# Fitting a nanobody to a Paenibacillus carrier domain

A phenylalanine near the end of the target chain offers a broad aromatic ring for a binder to gather around. The target is a carrier domain-containing protein from Paenibacillus, possibly just one domain of it, and the binder is a 121-residue nanobody. All structures and binding effects here are computed, not measured.

Target sequence: MTILERIRINLEENGIEISEDGSLVNVDSMSFISSIVCIEQEFEIEFPDGYLLIEEMSNIESLNYIVTQIISDQFCD

Starting nanobody: QVQLQESGGGVVGPGGSLRLACAFSGRTSDIKDIAWFRQTPGEERDFVAAIRMRDGTTSYGDFVEGRFTITRDNAKNTVNLQMNFLKPEDTADYYCAALVIDSGGRRYNYWGQGTQVTVSS

Co-folded model of the target and the binder:
Amino acid sequence: MTILERIRINLEENGIEISEDGSLVNVDSMSFISSIVCIEQEFEIEFPDGYLLIEEMSNIESLNYIVTQIISDQFCD
Amino acid sequence: QVQLQESGGGVVGPGGSLRLACAFSGRTSDIKDIAWFRQTPGEERDFVAAIRMRDGTTSYGDFVEGRFTITRDNAKNTVNLQMNFLKPEDTADYYCAALVIDSGGRRYNYWGQGTQVTVSS
Repeated sequence: MTILERIRINLEENGIEISEDGSLVNVDSMSFISSIVCIEQEFEIEFPDGYLLIEEMSNIESLNYIVTQIISDQFCD
Repeated sequence: QVQLQESGGGVVGPGGSLRLACAFSGRTSDIKDIAWFRQTPGEERDFVAAIRMRDGTTSYGDFVEGRFTITRDNAKNTVNLQMNFLKPEDTADYYCAALVIDSGGRRYNYWGQGTQVTVSS
């Protein structure tokens, strides 16, 4: 399962809808934070504080890129 | 300390298959994850796949599109990457890497030398 597919499942399980263009819809602060926590647990990562802004994480493609970079960075100094 | 050695690279035609292996040795009990990356000259490394050693959970990059499978063989201390339906854009040096977290929570990473995969028509 790709990182994107796993992210999608996490978002949907937290009640977030994803439009055809990848935009996150029906997002409130509680559902977003719950999703971030679930993603952090799923991938065993920690989002930097700068990535916890809803507006920067308003699209699944952007979120997928960020998660992939965090995972990749764990293997780099 | 962990040592990694890749093998299995080669030249194949489009649609072909290759099986890469990453043999790991040394202090292997502290390995958290083993991952495959790939790199073409002049570009940044791309994440391909990872496996979590604790529970076997796998992650794949989007470009994989279900074509690659990462597995481990505990008896041989290897992590393998089965690559199917290969495309010319899969041509790259493939590297395995290990993420180690010691008992004090410190992070270390180790890299192999790489193995070349060439997909040509």

Residues are numbered sequentially along each chain, not by an antibody scheme. That phenylalanine is the target's F75, and the starting binder surrounds it with D33, A35, F37, A97, L99, N109 and W111. Each variant mutates the best design so far and is compared with it.

## 1. D33->W

Is D33->W, in CDR1, likely to harm binding?

Prediction: No, it is likely to help greatly. The aspartate lies against only the target's F75, whereas tryptophan also reaches I3 and I71. A large aromatic ring plausibly suits this hydrophobic patch better than a charge does. The pose shifts too: the binder's K32 loses its salt bridge to the target's E44, while the binder's R52 gains one to E42. W33 is carried forward.

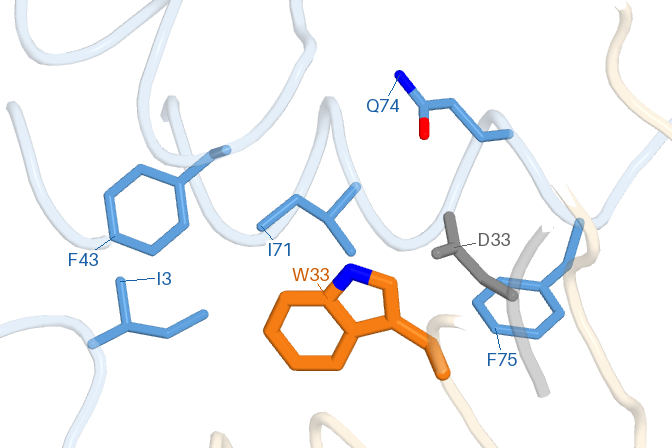
D33->W beside the target's I3, F43, I71, Q74 and F75, with the old side chain gray, the new one orange and target residues blue. Here and below, any dashes link polar atoms that lie close in one sampled model; a bond that most other predictions lack is treated as absent in the text.

## 2. D30->G

Does D30->G, also in CDR1, undermine what the best design so far does well?

Prediction: No, it keeps pace. Neither residue makes steady contact with the target, which probably explains the indifference. D30 stays.

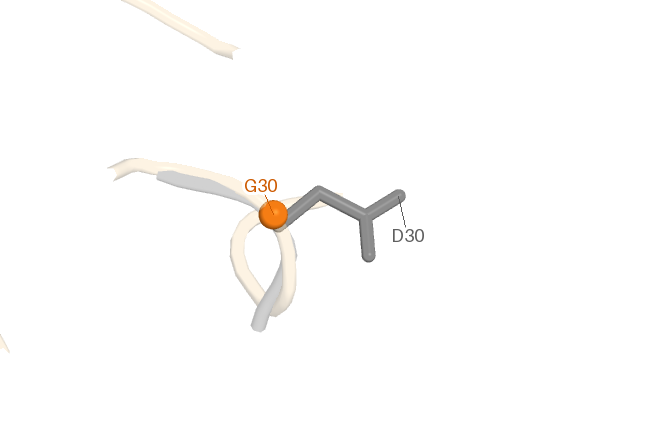
D30->G, with no target residue near enough to draw.

## 3. A98->Y

After A98->Y in CDR3, how does binding compare with the best design so far?

Prediction: It is comparable. Tyrosine, like alanine, only grazes the target's F75, so the added ring finds little to do. Elsewhere the binder's D55 and T57 engage the target's R6, while the binder's R107 loses a hydrogen bond to Q74. A98 stays.

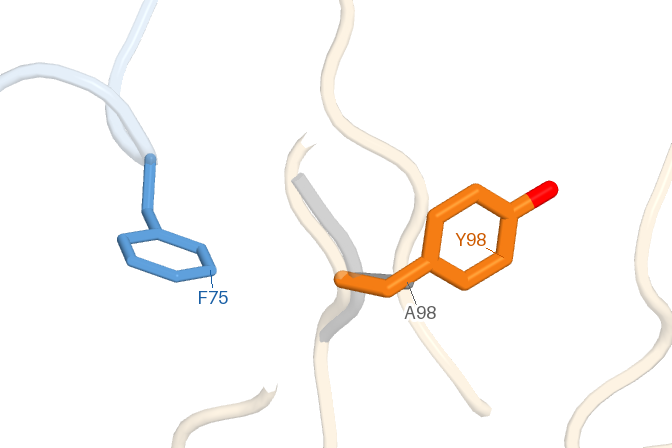
A98->Y near the target's F75.

## 4. S59->K

Is S59->K, in CDR2, likely to harm binding?

Prediction: Yes, severely. Serine rests against the target's I3 and hydrogen-bonds to T68; with lysine, the binder has no reliable modelled placement. A long, charged chain may not fit this spot. S59 stays.

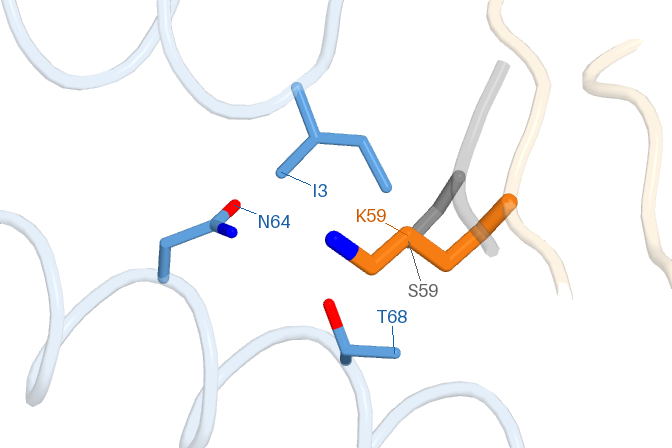
S59->K beside the target's I3, N64 and T68.

## 5. W33->Q

Does W33->Q, in CDR1, undermine the best design so far?

Prediction: Yes, badly. Without the ring spanning the target's I3, I71 and F75, no convincing complex emerges. Glutamine is uncharged but polar, which suggests that tryptophan contributes hydrophobic surface beyond merely removing the original charge. W33 stays.

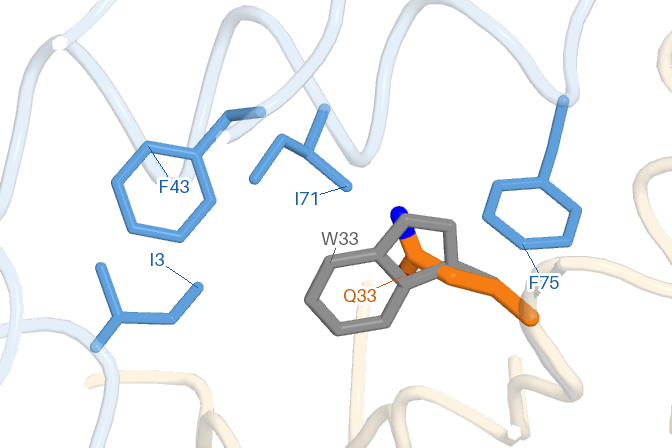
W33->Q laid onto the earlier design's pose, beside the target's I3, F43, I71 and F75.

## 6. S59->P

With S59->P in CDR2, how does the binder compare with the best design so far?

Prediction: It binds worse. Proline touches the target's I3 and T68 but cannot make serine's hydrogen bond, and the binder's W33 loses contact with I3. The rigid ring may keep this stretch from settling closely. S59 stays.

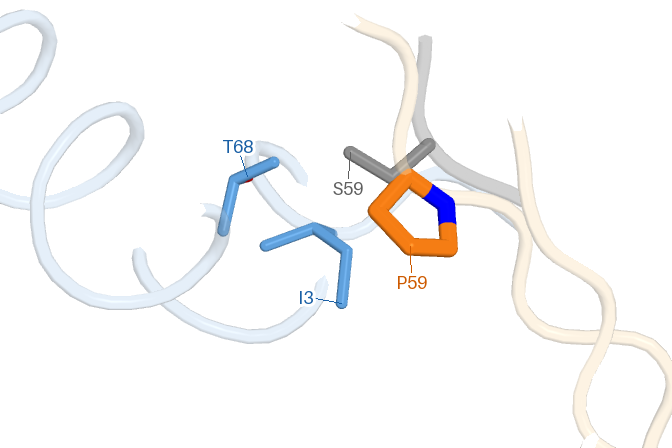
S59->P beside the target's I3 and T68.

## 7. N109->D

Is N109->D, in CDR3, likely to harm binding?

Prediction: Yes, it is likely harmful. Asparagine lies against the target's F75 and hydrogen-bonds to D77, while aspartate only brushes F75, C76 and D77. A negative charge near the target's acidic end is a plausible cost, even though the binder's R45 gains a salt bridge to D77. The mutation is dropped.

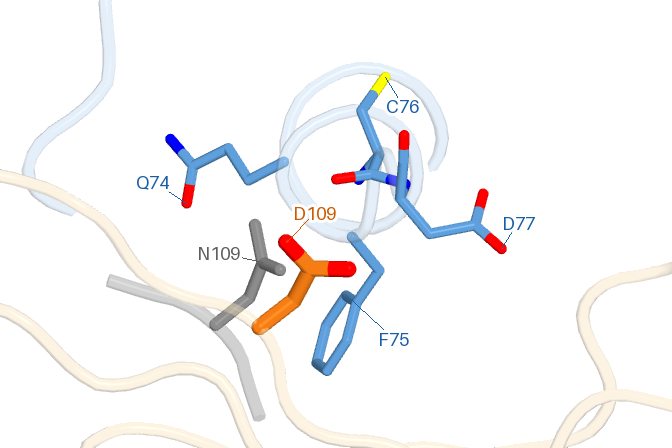
N109->D beside the target's Q74, F75, C76 and D77.

## 8. N109->G

Does N109->G, at the same CDR3 position, undermine the best design so far?

Prediction: No, it builds on it. Glycine gives up the hydrogen bond to the target's D77 and hardly touches F75, but the binder's R107 now leans on the target's Q74. The binder's D62 loses contact with the target's Y65. Extra room or flexibility may let CDR3 settle better, and the lost bond seems dispensable. G109 is carried forward with W33.

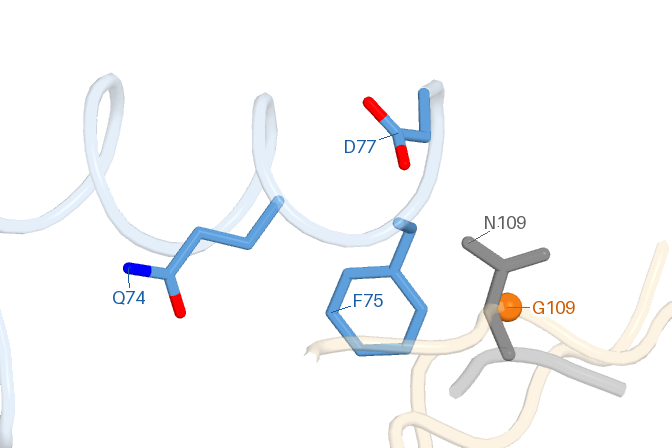
N109->G beside the target's Q74, F75 and D77.

## 9. L99->V

Following L99->V in CDR3, how does binding compare with the best design so far?

Prediction: It is far worse. Leucine nestles against the target's Q74 and F75, and with valine the complex cannot be modelled with confidence. Valine is hydrophobic too, but shorter and branched nearer the backbone, so it may not reach. L99 stays.

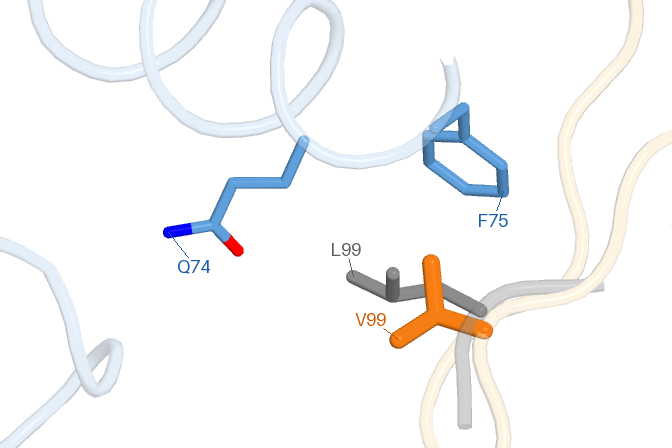
L99->V laid onto the earlier design's pose, beside the target's Q74 and F75.

## 10. L99->F

Is L99->F, in CDR3, likely to harm binding?

Prediction: Yes, greatly. Phenylalanine still meets the target's Q74 and F75, although the binder's R107 no longer leans on Q74. The ring may fit awkwardly, but the contacts do not explain so large a drop. L99 stays.

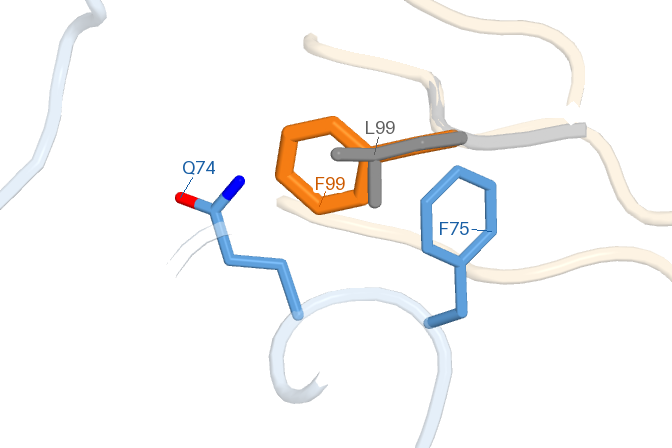
L99->F beside the target's Q74 and F75.

## 11. L99->A

Does L99->A, in CDR3, undermine the best design so far?

Prediction: Yes, severely. Alanine removes most of the side chain that covers the target's Q74 and F75, and no dependable pose is found. As with valine, too little reach is the likely cause. L99 stays.

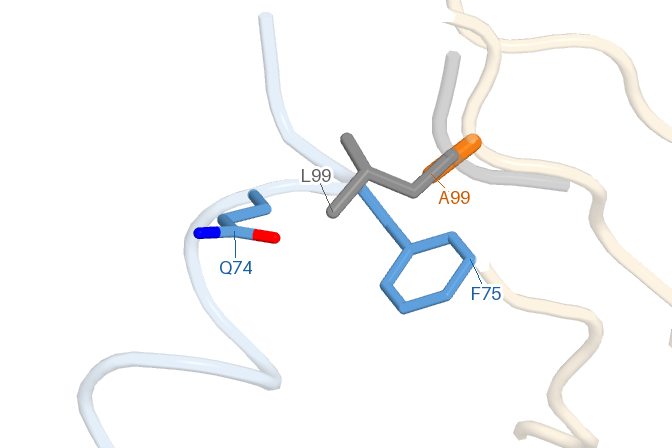
L99->A beside the target's Q74 and F75.

## 12. S59->N

After S59->N in CDR2, how does the binder compare with the best design so far?

Prediction: It binds worse. The pose shifts, and asparagine trades serine's partners on the target, I3 and T68, for a hydrogen bond to R6 and contact with F43. The binder's W33 comes off I3 and I71, so the new interactions appear to cost valuable hydrophobic packing. S59 stays.

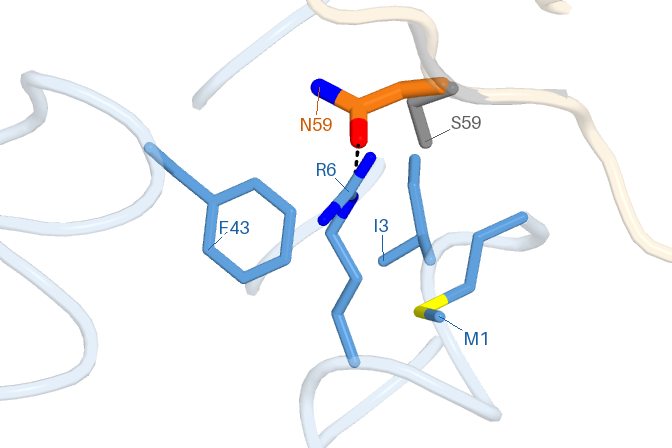
S59->N with the old binder laid onto the new pose, beside the target's M1, I3, R6 and F43.

## 13. A35->G

Is A35->G, in CDR1, likely to harm binding?

Prediction: No, it is likely neutral. Alanine's methyl group sits against the target's F75, which glycine only skims. That small contact seems expendable, but removing it brings no clear gain. A35 stays.

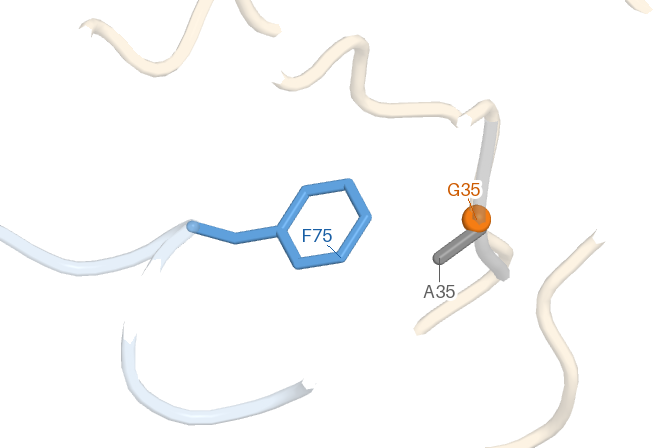
A35->G beside the target's F75.

## 14. A35->F

Does A35->F, in CDR1, undermine the best design so far?

Prediction: Yes, badly. Replacing the methyl beside the target's F75 with a ring leaves no trustworthy pose. Since alanine and glycine are both tolerated, phenylalanine probably takes up space that F75 needs. A35 stays.

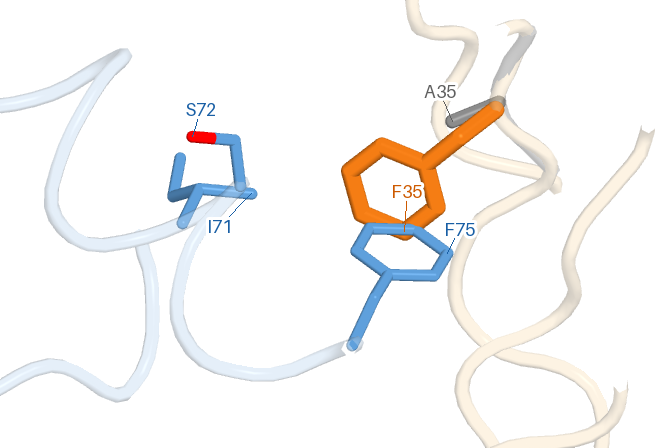
A35->F laid onto the earlier design's pose, beside the target's I71, S72 and F75.

## 15. L99->M

With L99->M in CDR3, how does binding compare with the best design so far?

Prediction: It is worse. Methionine keeps the contacts with the target's Q74 and F75, while the binder's I101 loses touch with E44. Being close to leucine in size may limit the damage relative to valine, alanine and phenylalanine, but its flexible, unbranched chain presumably fits less snugly. L99 stays.

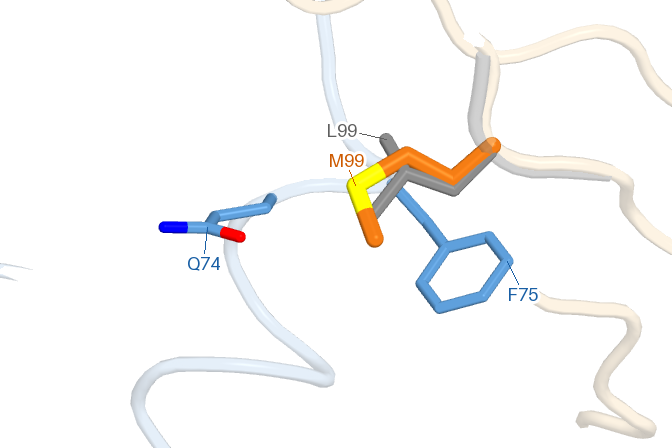
L99->M beside the target's Q74 and F75.

## 16. S59->G

Is S59->G, in CDR2, likely to harm binding?

Prediction: No, it is likely beneficial. Glycine loses the hydrogen bond to the target's T68 and scarcely touches I3. Meanwhile the binder's T57 settles against the target's R6, and the binder's D62 regains contact with Y65. Given the losses with lysine, proline and asparagine, the inference is that less bulk lets the neighbors fit better. G59 is carried forward.

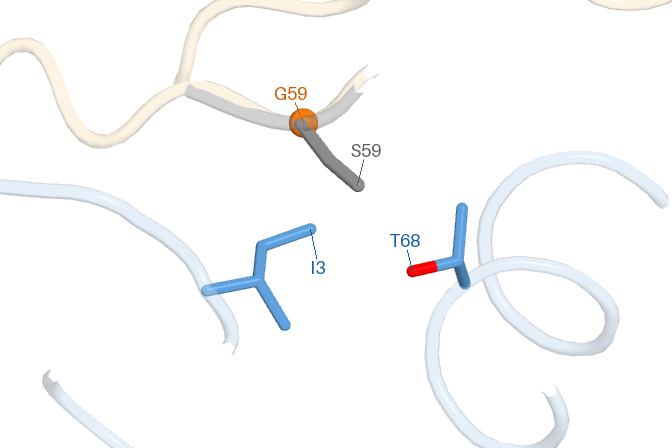
S59->G beside the target's I3 and T68.

## What does this target want from a binder?

The best design overall is D33->W/S59->G/N109->G. It has a confidently modelled interface and is predicted to bind far better than the starting nanobody.

Final sequence: QVQLQESGGGVVGPGGSLRLACAFSGRTSDIKWIAWFRQTPGEERDFVAAIRMRDGTTGYGDFVEGRFTITRDNAKNTVNLQMNFLKPEDTADYYCAALVIDSGGRRYGYWGQGTQVTVSS

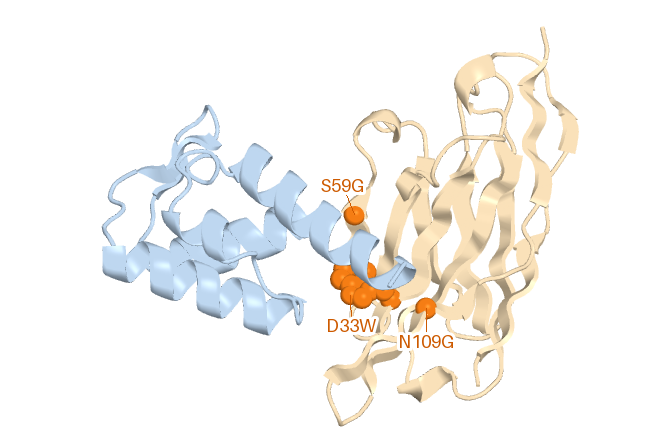
The whole final complex, with the target pale blue, the binder pale orange and the side chains that differ from the start as orange spheres.

The predictions favor a fitted hydrophobic pocket around the target's F75. That means tryptophan at binder position 33 to span I3, I71 and F75, leucine at 99 against Q74 and F75, and alanine or glycine at 35. The binder's F37, A97 and W111 complete the pocket, and its F47 lies against the target's T68 and S72, though none of these was varied.

Polar contacts, also not varied directly, border this core. The binder's R52 and D55 form salt bridges with the target's E42 and R6 respectively, T58 pairs with the backbone of M1 and I3, and R107 hydrogen-bonds to Q74 and the backbone of E44. At binder positions 59 and 109, glycine is favored even at the price of a hydrogen bond, while the changes tried at 30 and 98 make little difference.

The predictions argue against aspartate or glutamine at 33, a bulky ring at 35, larger or rigid residues at 59, a negative charge at 109, and swapping leucine 99 even for a similar hydrophobic residue.